Nanobody mutations against bacterial acylphosphatase

Target, bacterial acylphosphatase: MQHVHLLVKGRVQGVGFRFSAQQKAKEFNITGWVRNRNDGSVEIEAEGQDEDMTSFIEAIKQGPSPYAKITDVDIDEASTLEGYKAFDIK

Starting nanobody, with residues numbered sequentially along each chain: QVQLVESGGGMVQPGGSLRLSCAASGFTLSEYKMSWVRRAPGKGPEWVSTIYRLLKLTNYADSVKGRFTISRDNAKNTLYLQMNSLKPEDTALYYCAARLYREPRYHWGQGTQVTVSS

Predicted starting complex, target first:
């Protein structure tokens, strides 16, 4: 069970990214949340099993929305779980 | 106090190989996300590769995929970058960097110079 933080950079706001990330999170049994940042990036908090997390991260890096263009994904691993129960759009 | 010391740089001909080392002191390297970053002459910093604390992932910039391998030896508290099939465009000062979860500040080493030239 892993807890990670993703900061996604590129053309990622206003392109359906948050909704698409939520759909991918449901597909891979990931809980957490996604939100837009003021600097144009998208921030994701994600919790899930190790293999599911790897699949989710790969889906994010490939661009879960056809209109998004990902230039970078900064991944940080947390020491503890938050215990998210769903995957929310904030 | 945290220190990172890179070594293993040098001059090499195109197609050659080098292994860079980054020795960590003052902290346990396995508790950090570890990265290699390079700065070529006249250019800004370019991310090269990252190895994660718990995830079974290593990531590489497209320009180095298949040629470079990031690894670490936790017993020696040391990060490595194996560089094969080196090209002139790989010439740069190579830094290792460490960042704990969502820390705003990276810890950097001094860098080690890699020069790929005929």
């Amino acid at each position: 069970m892993q807890h990670v933080h993703l900061l996604v950079k590129g053309r990622v706001q206003g392109v359906g990214f948050r909704f698409s990330a939520q759909q991918k999170a449901k597909e891979f049994n990931i809980t957490g949340w996604v939100r837009n940042r003021n600097d144009g990036s998208v921030e994701i908090e994600a919790e899930g099993q190790d293999e599911d997390m790897t699949s989710f991260i790969e889906a994010i890096k490939q661009g879960p929305s056809p209109y998004a263009k990902i230039t970078d994904v900064d991944i940080d691993e947390a020491s503890t779980l938050e215990g998210y129960k769903a995957f929310d759009i904030k | 106090q945290v220190q990172l010391v890179e070594s293993g740089g040098g001059m090499v001909q195109p197609g050659g190989s080098l292994r860079l080392s980054c020795a960590a002191s003052g902290f346990t390297l396995s508790e950090y996300k570890m990265s290699w970053v390079r700065r070529a002459p006249g250019k800004g910093p370019e991310w090269v590769s990252t190895i994660y604390r718990l995830l079974k992932l290593t990531n590489y910039a497209d320009s180095v995929k298949g040629r470079f391998t990031i690894s670490r030896d936790n017993a020696k508290n040391t990060l490595y970058l194996q560089m094969n099939s080196l090209k002139p465009e790989d010439t740069a000062l190579y830094y290792c960097a460490a960042r704990l979860y969502r820390e705003p500040r990276y810890h950097w080493g001094q860098g080690t110079q890699v020069t790929v030239s005929s």

Binding was never measured, and every structure and outcome described here is a computed prediction.

Step 1. Predicted engagement of the target by the K33W+L55R variant waned, and the starting design remained the parent. Binder K33, in CDR1, had formed salt bridges with target D74 and D76 and a hydrogen bond to the backbone of I75. Binder L55, in CDR2, had nestled against target Q2, V4, I57 and E77. The variant could not be placed reliably on the target. Either removing a charge from an acidic patch or adding one to a partly hydrophobic patch could have been responsible.

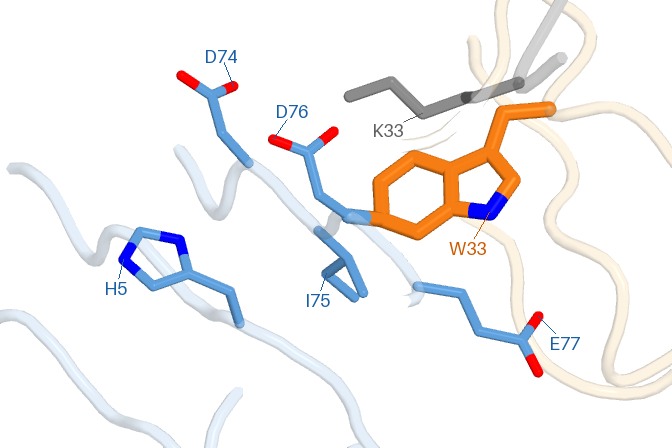
K33W near target D74, I75 and D76, with the old side chain in gray, the new one in orange and target residues in blue. In every panel, a dashed line is a polar contact in that particular model; the discussion ignores those that don't recur across predictions.

Step 2. After R53K+L54K, the binder was predicted to bind tighter, and this variant became the parent. Both CDR2 positions kept their backbone hydrogen bonds to target E77. Binder K53 lay against E77, giving up the arginine's hydrogen bond to the backbone of target A78. Extra positive charge near an acidic strand may have helped, although the gain could not be assigned to either mutation alone.

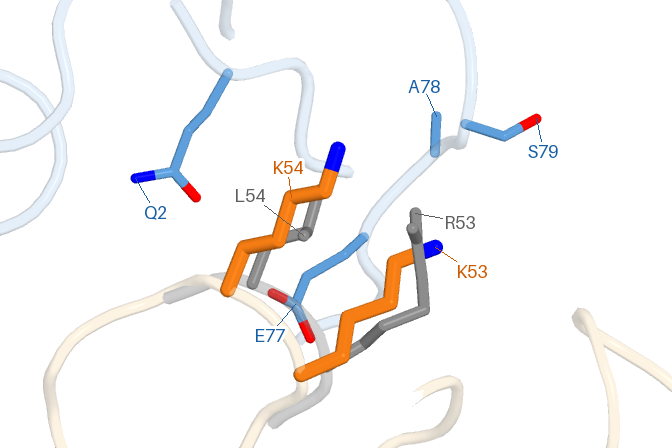
R53K+L54K with target Q2, E77, A78 and S79.

Step 3. The Y52H variant showed reduced predicted binding to the target and was set aside. Binder Y52 had rested against target I75 and E77, and with histidine there no dependable binding mode emerged. Because this mutation came alone, it suggested that the smaller, more polar ring could not replace the broad packing surface of tyrosine.

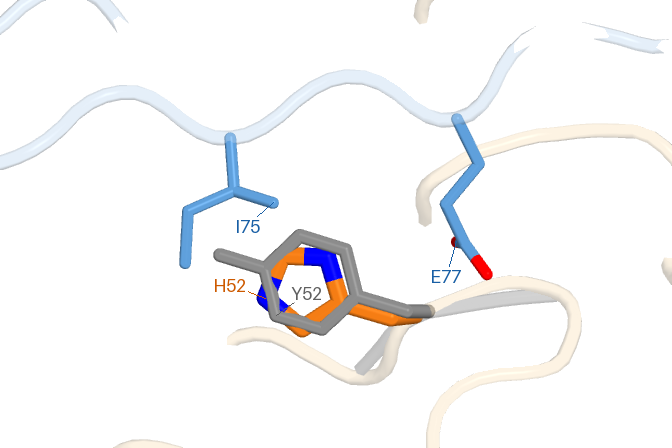
Y52H with target I75 and E77.

Step 4. The L55K variant was dropped, as it was predicted to bind the target far worse. The leucine had covered target V4 and I57, along with Q2 and E77, while its backbone hydrogen-bonded to E77. The lysine variant had no trustworthy placement. Burying a charge against hydrophobic side chains is costly, which would fit both this result and the arginine in step 1.

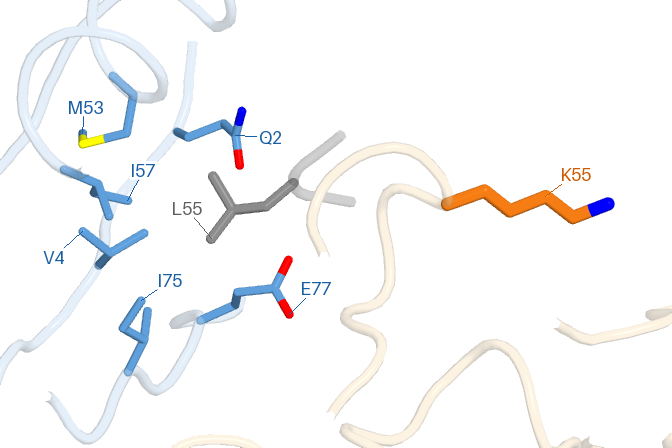
L55K laid onto the parent's pose, with target Q2, V4, M53, I57, I75 and E77.

Step 5. Modelled engagement by the K33H+R102N variant waned sharply, so the parent stayed. In that parent, K33 paired with target D74 and D76, while R102 in CDR3 lay against target H5 and hydrogen-bonded to it. The variant's position was too uncertain for its contacts to be read. Both replacements were shorter and largely uncharged, probably a poor match for an acidic surface, but their effects were not separated.

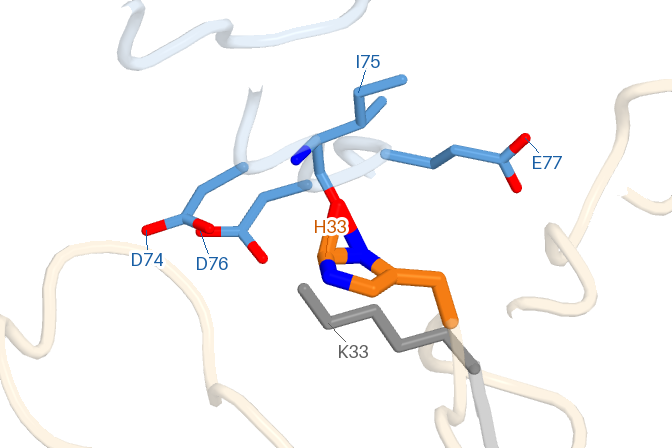
K33H with target D74, I75, D76 and E77.

Step 6. After L55N+Y101H, the binder was expected to bind far more loosely, and neither mutation was kept. Binder Y101 had no consistent target contact in this parent, whereas L55 occupied the patch around target V4 and I57. No reliable complex emerged. A polar asparagine on that patch was a plausible cause, in line with step 4, though a cost from Y101H could not be excluded.

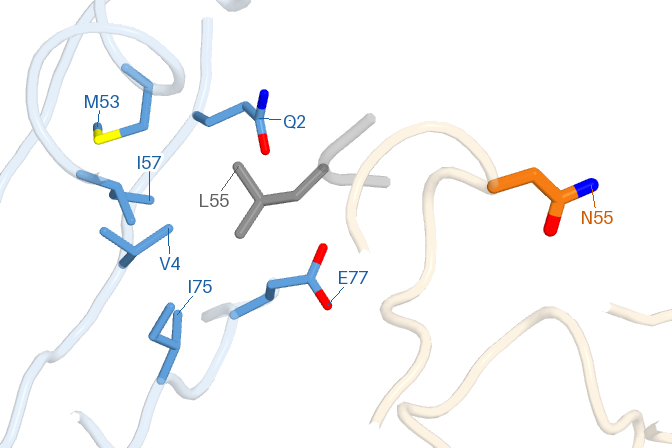
L55N laid onto the parent's pose, with target Q2, V4, M53, I57, I75 and E77.

Step 7. The L57Q variant showed reduced binding in the prediction and was discarded. Binder L57 had packed against target I57, while the glutamine only grazed target T54, I57 and K61. A polar amide apparently made a poor substitute for the contact between two aliphatic side chains.

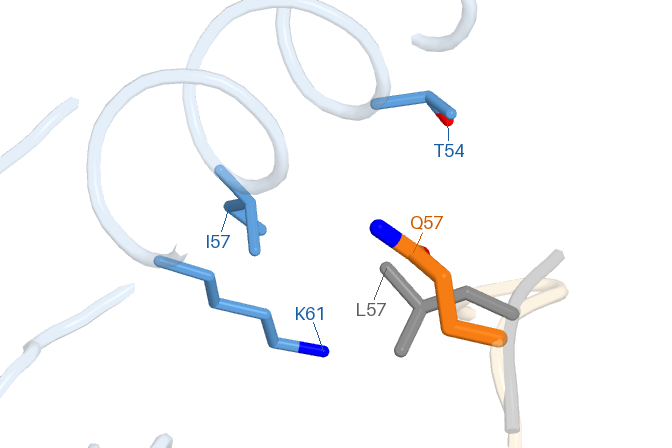
L57Q with target T54, I57 and K61.

Step 8. The L57M+N59D variant was a keeper, predicted to bind the target better, and became the parent. Binder M57 preserved the hydrophobic contact with target I57. At binder position 59, a hydrogen bond to target K61 became a salt bridge, as aspartate added a charge with little change in shape. That pairing was a plausible source of the gain, but neither mutation was tested alone. Elsewhere, binder R102 came close to the similarly charged target R37.

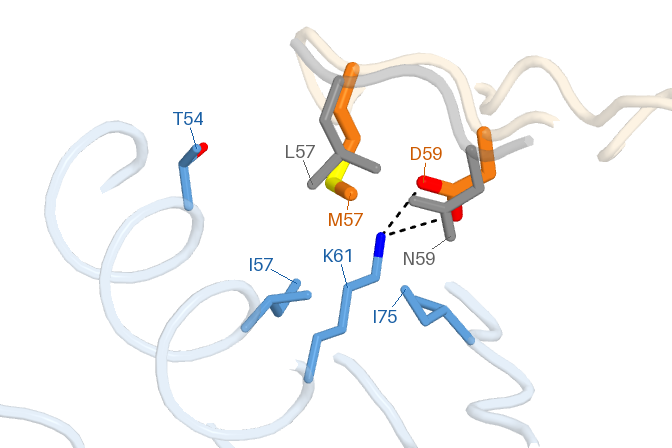
L57M+N59D with target T54, I57, K61 and I75.

Step 9. Predicted engagement of the target by the R99H variant intensified, and the mutation was carried forward. Binder R99, in CDR3, had formed salt bridges with target D74 and D76, whereas H99 made no persistent contact. A hydrogen bond that the parent had between binder Y101 and target E45 also disappeared. These losses did not explain the improvement.

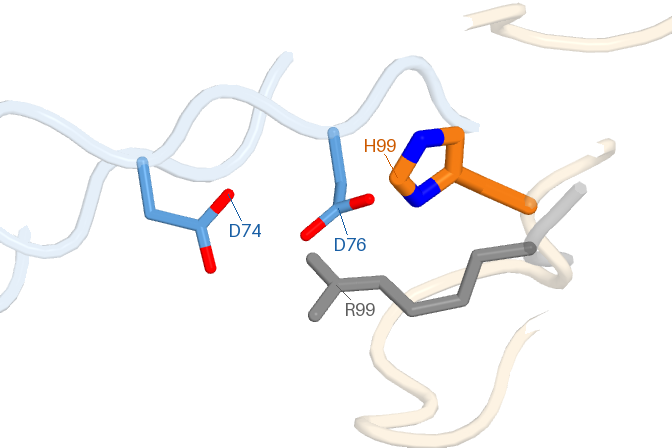
R99H with target D74 and D76.

Step 10. After K54H+R102D, the binder was predicted to bind much more loosely, and the parent stood. Binder K54 had contributed a backbone hydrogen bond to target E77. Binder R102 by now lay against target H5 and D76, formed a salt bridge with E43 and bonded to D76 through its backbone. The variant could not be positioned with confidence. Aspartate might have suited nearby target R37, but it lacked arginine's reach and could have repelled E43 and D76. The share due to K54H was unknown.

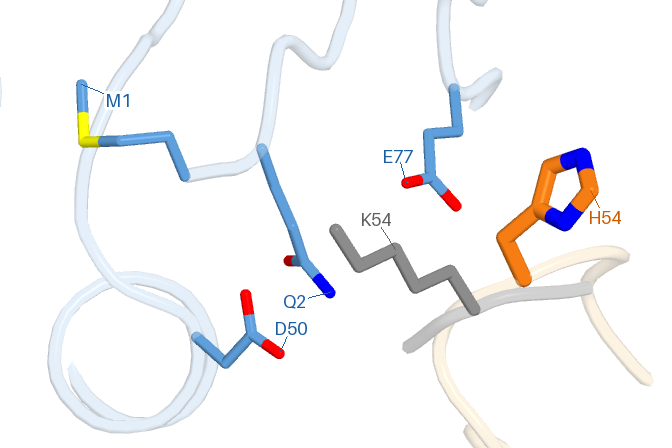
K54H with target M1, Q2, D50 and E77.

Step 11. The K33R+Y52K variant showed greatly reduced predicted binding and was rejected. In the parent, K33 and Y52 together held the target strand from D74 to E77, through charge and packing respectively. No credible arrangement was found for the variant. Arginine preserved the charge at position 33, so loss of the aromatic ring was a likely contributor, as in step 3, although the bulkier arginine may also have fitted poorly.

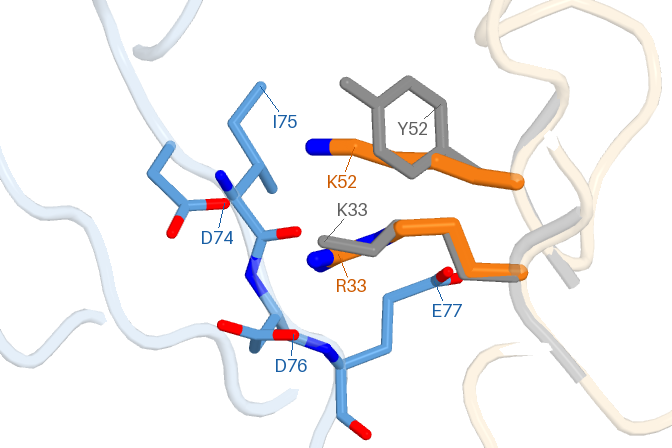
K33R+Y52K laid onto the parent's pose, with target D74, I75, D76 and E77.

Step 12. The K33A+Y52M variant was one to drop, with far worse computed binding. Its placement on the target was unresolved. Alanine could not reproduce the lysine's salt bridges to target D74 and D76, and methionine, though hydrophobic, offered no flat ring to target I75 and E77. Either loss, or both, could have accounted for the result.

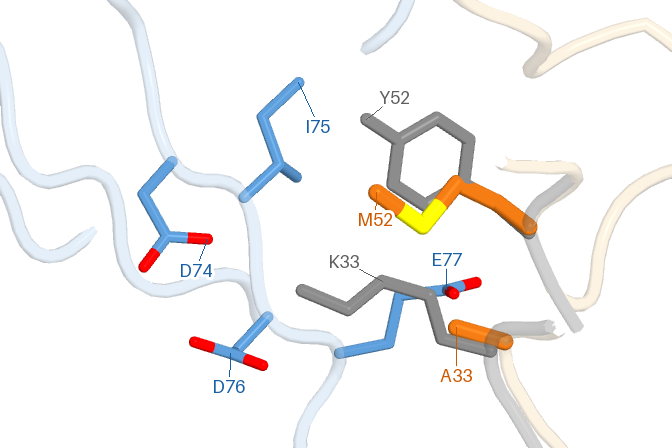
K33A+Y52M laid onto the parent's pose, with target D74, I75, D76 and E77.

Step 13. Modelled engagement by the R102Y variant waned steeply, leaving the parent in place. The tyrosine found no stable partner, whereas arginine had reached target H5, E43 and D76. Neighbouring binder Y101 also lost its packing against target D76, E77 and A78. This single mutation suggested that R102 held the adjoining part of CDR3 on the target, and that bulk alone could not do the same job.

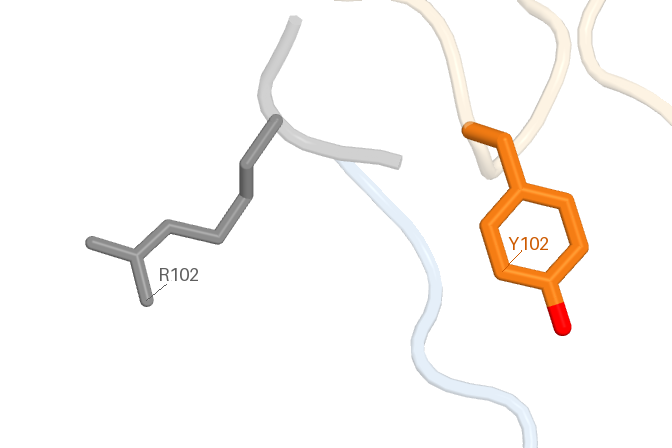
R102Y with the parent laid onto the new pose and no target residue near enough to draw.

Step 14. After K53R+D59N, the binder was expected to bind far more loosely, so these reversions were not kept. Binder R53 retained contact with target E77 and regained its hydrogen bond to the backbone of A78, but lost the lysine's bond to the E77 backbone. Binder N59 reduced the salt bridge with target K61 to a hydrogen bond. Binder R102 also stopped packing against target D76 and moved away from R37. The result agreed with steps 2 and 8 without isolating either position.

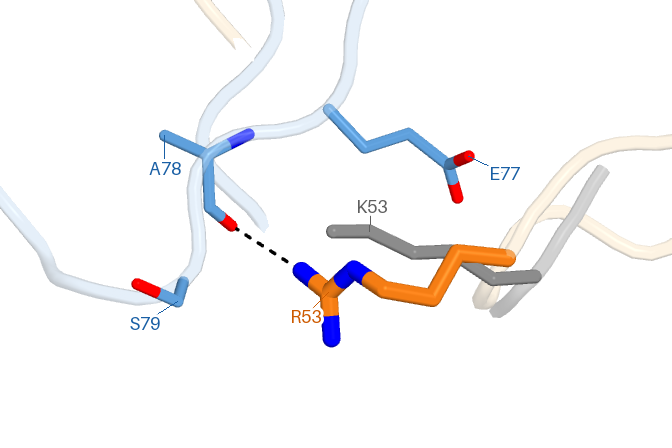
K53R with target E77, A78 and S79.

Step 15. The K53R+K54S variant showed much weaker predicted binding and was set aside. Binder R53 made the same exchange as in step 14, while S54 kept the backbone hydrogen bond to target E77 and added another bond to that residue. Binder R102 again lost its packing against target D76 and its proximity to R37. The added hydrogen bond apparently could not offset the lost positive charge or the altered fit.

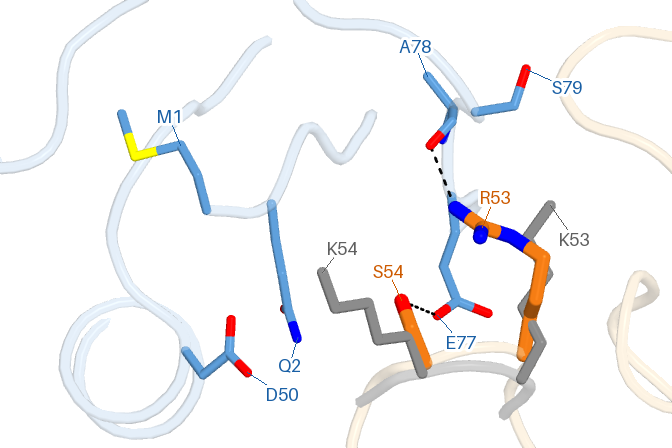
K53R+K54S with target Q2, D50, E77 and A78.

Step 16. The D59E+Y101M variant was dropped, being predicted to bind the target far worse. Binder E59 still formed a salt bridge with target K61, but M101 did not maintain the tyrosine's packing against target D76, E77 and A78. Binder K33 lost its bridge to target D74, and binder R102 left target H5 and R37. Removing the ring may have loosened CDR3, although the longer glutamate could also have shifted the binder.

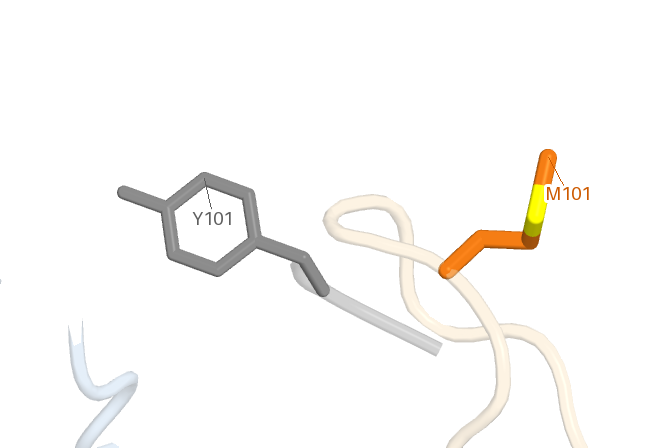
Y101M with the parent laid onto the new pose and no target residue near enough to draw.

Step 17. Predicted engagement of the target by the R105L variant persisted essentially unchanged, and the parent was retained. Neither arginine nor leucine at this CDR3 position made lasting contact with the target, which probably explained why so large a change in chemistry mattered so little.

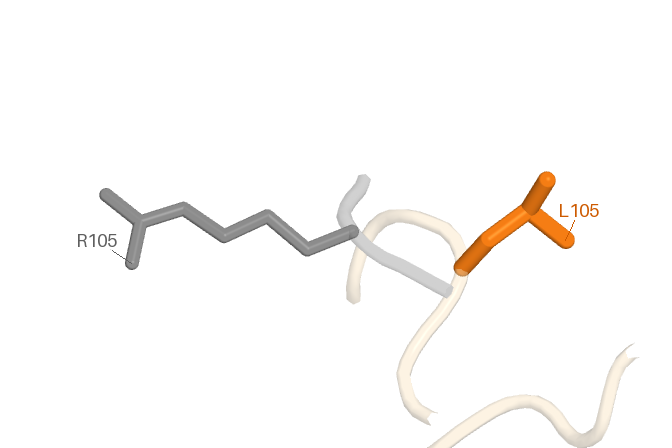
R105L, with no target residue near enough to draw.

Step 18. After K54R+K56P, the binder was predicted to bind much more loosely, and both mutations were discarded. Binder R54 kept the backbone hydrogen bond to target E77 and gained a salt bridge with D50. Binder P56 brushed target Q2 and T54, where the lysine had had no regular partner. Meanwhile, binder R102 lost its packing against target D76 and drew away from R37. Proline may have distorted the loop beside binder L55, but its effect was not isolated.

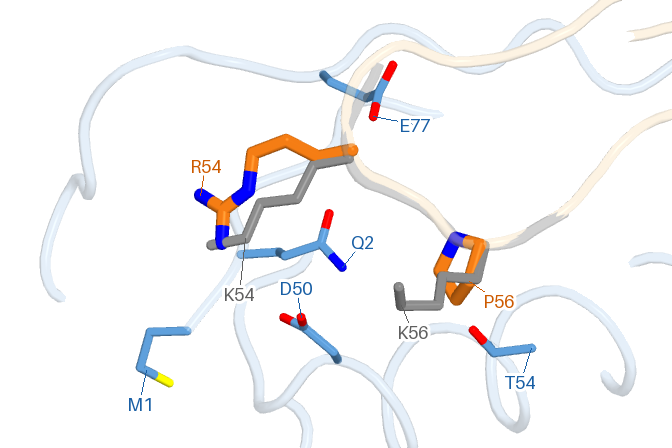
K54R+K56P with target Q2, D50, T54 and E77.

Step 19. The K53S+K54Q variant showed greatly reduced computed binding and was not adopted. Both positions kept their backbone hydrogen bonds to target E77. Binder S53 made a further bond to E77, but lost the lysine's packing and its bond to that residue's backbone. Binder R102 once more ceased to pack against target D76 or approach R37. Removing two positive charges beside an acidic strand was a plausible cause.

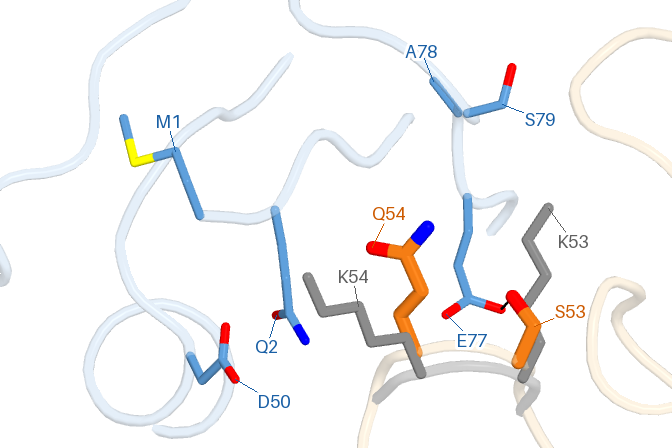
K53S+K54Q with target Q2, D50, E77 and A78.

The best design was the parent established in step 9, carrying R53K+L54K+L57M+N59D+R99H. It was predicted to bind far better than the starting nanobody, with moderate confidence in the modelled interface.

Final sequence: QVQLVESGGGMVQPGGSLRLSCAASGFTLSEYKMSWVRRAPGKGPEWVSTIYKKLKMTDYADSVKGRFTISRDNAKNTLYLQMNSLKPEDTALYYCAAHLYREPRYHWGQGTQVTVSS

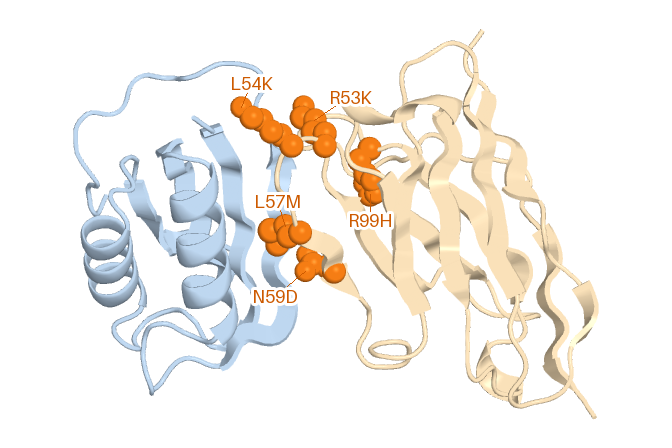
The final complex, with the target in pale blue, the binder in pale orange and side chains that differ from the start as orange spheres.

The predictions favored a binder that gripped the target's acidic D74 to E77 strand with both positive charge and aromatic packing. On the binder, that meant lysine at 33 for target D74 and D76, tyrosine at 52 for target I75 and E77, and arginine at 102 for target H5, E43 and D76. Tyrosine at 101 and lysines at 53 and 54 completed the hold, with the CDR2 backbone bonding to target E77. Beside the strand, the hydrophobic patch of target V4, M53 and I57 suited leucine at binder 55 and a nonpolar side chain such as methionine at binder 57, while target K61 suited aspartate at binder 59. Single mutations supported the preferences at 52, 55, 57 and 102, whereas the rest relied on paired changes. Histidine was also favored over arginine at 99 on its own, for reasons the contacts did not reveal.

The predictions argued against charged or polar side chains at binder 55, a polar one at 57, and replacement of Y52 or R102. Every variant that replaced K33 or Y101, disturbed the lysine pair at 53 and 54 or put proline at 56 also fared worse, though always with two mutations at once. An extra hydrogen bond or salt bridge was not enough to ensure better predicted binding, and several variants that gained one in CDR2 lost packing in CDR3.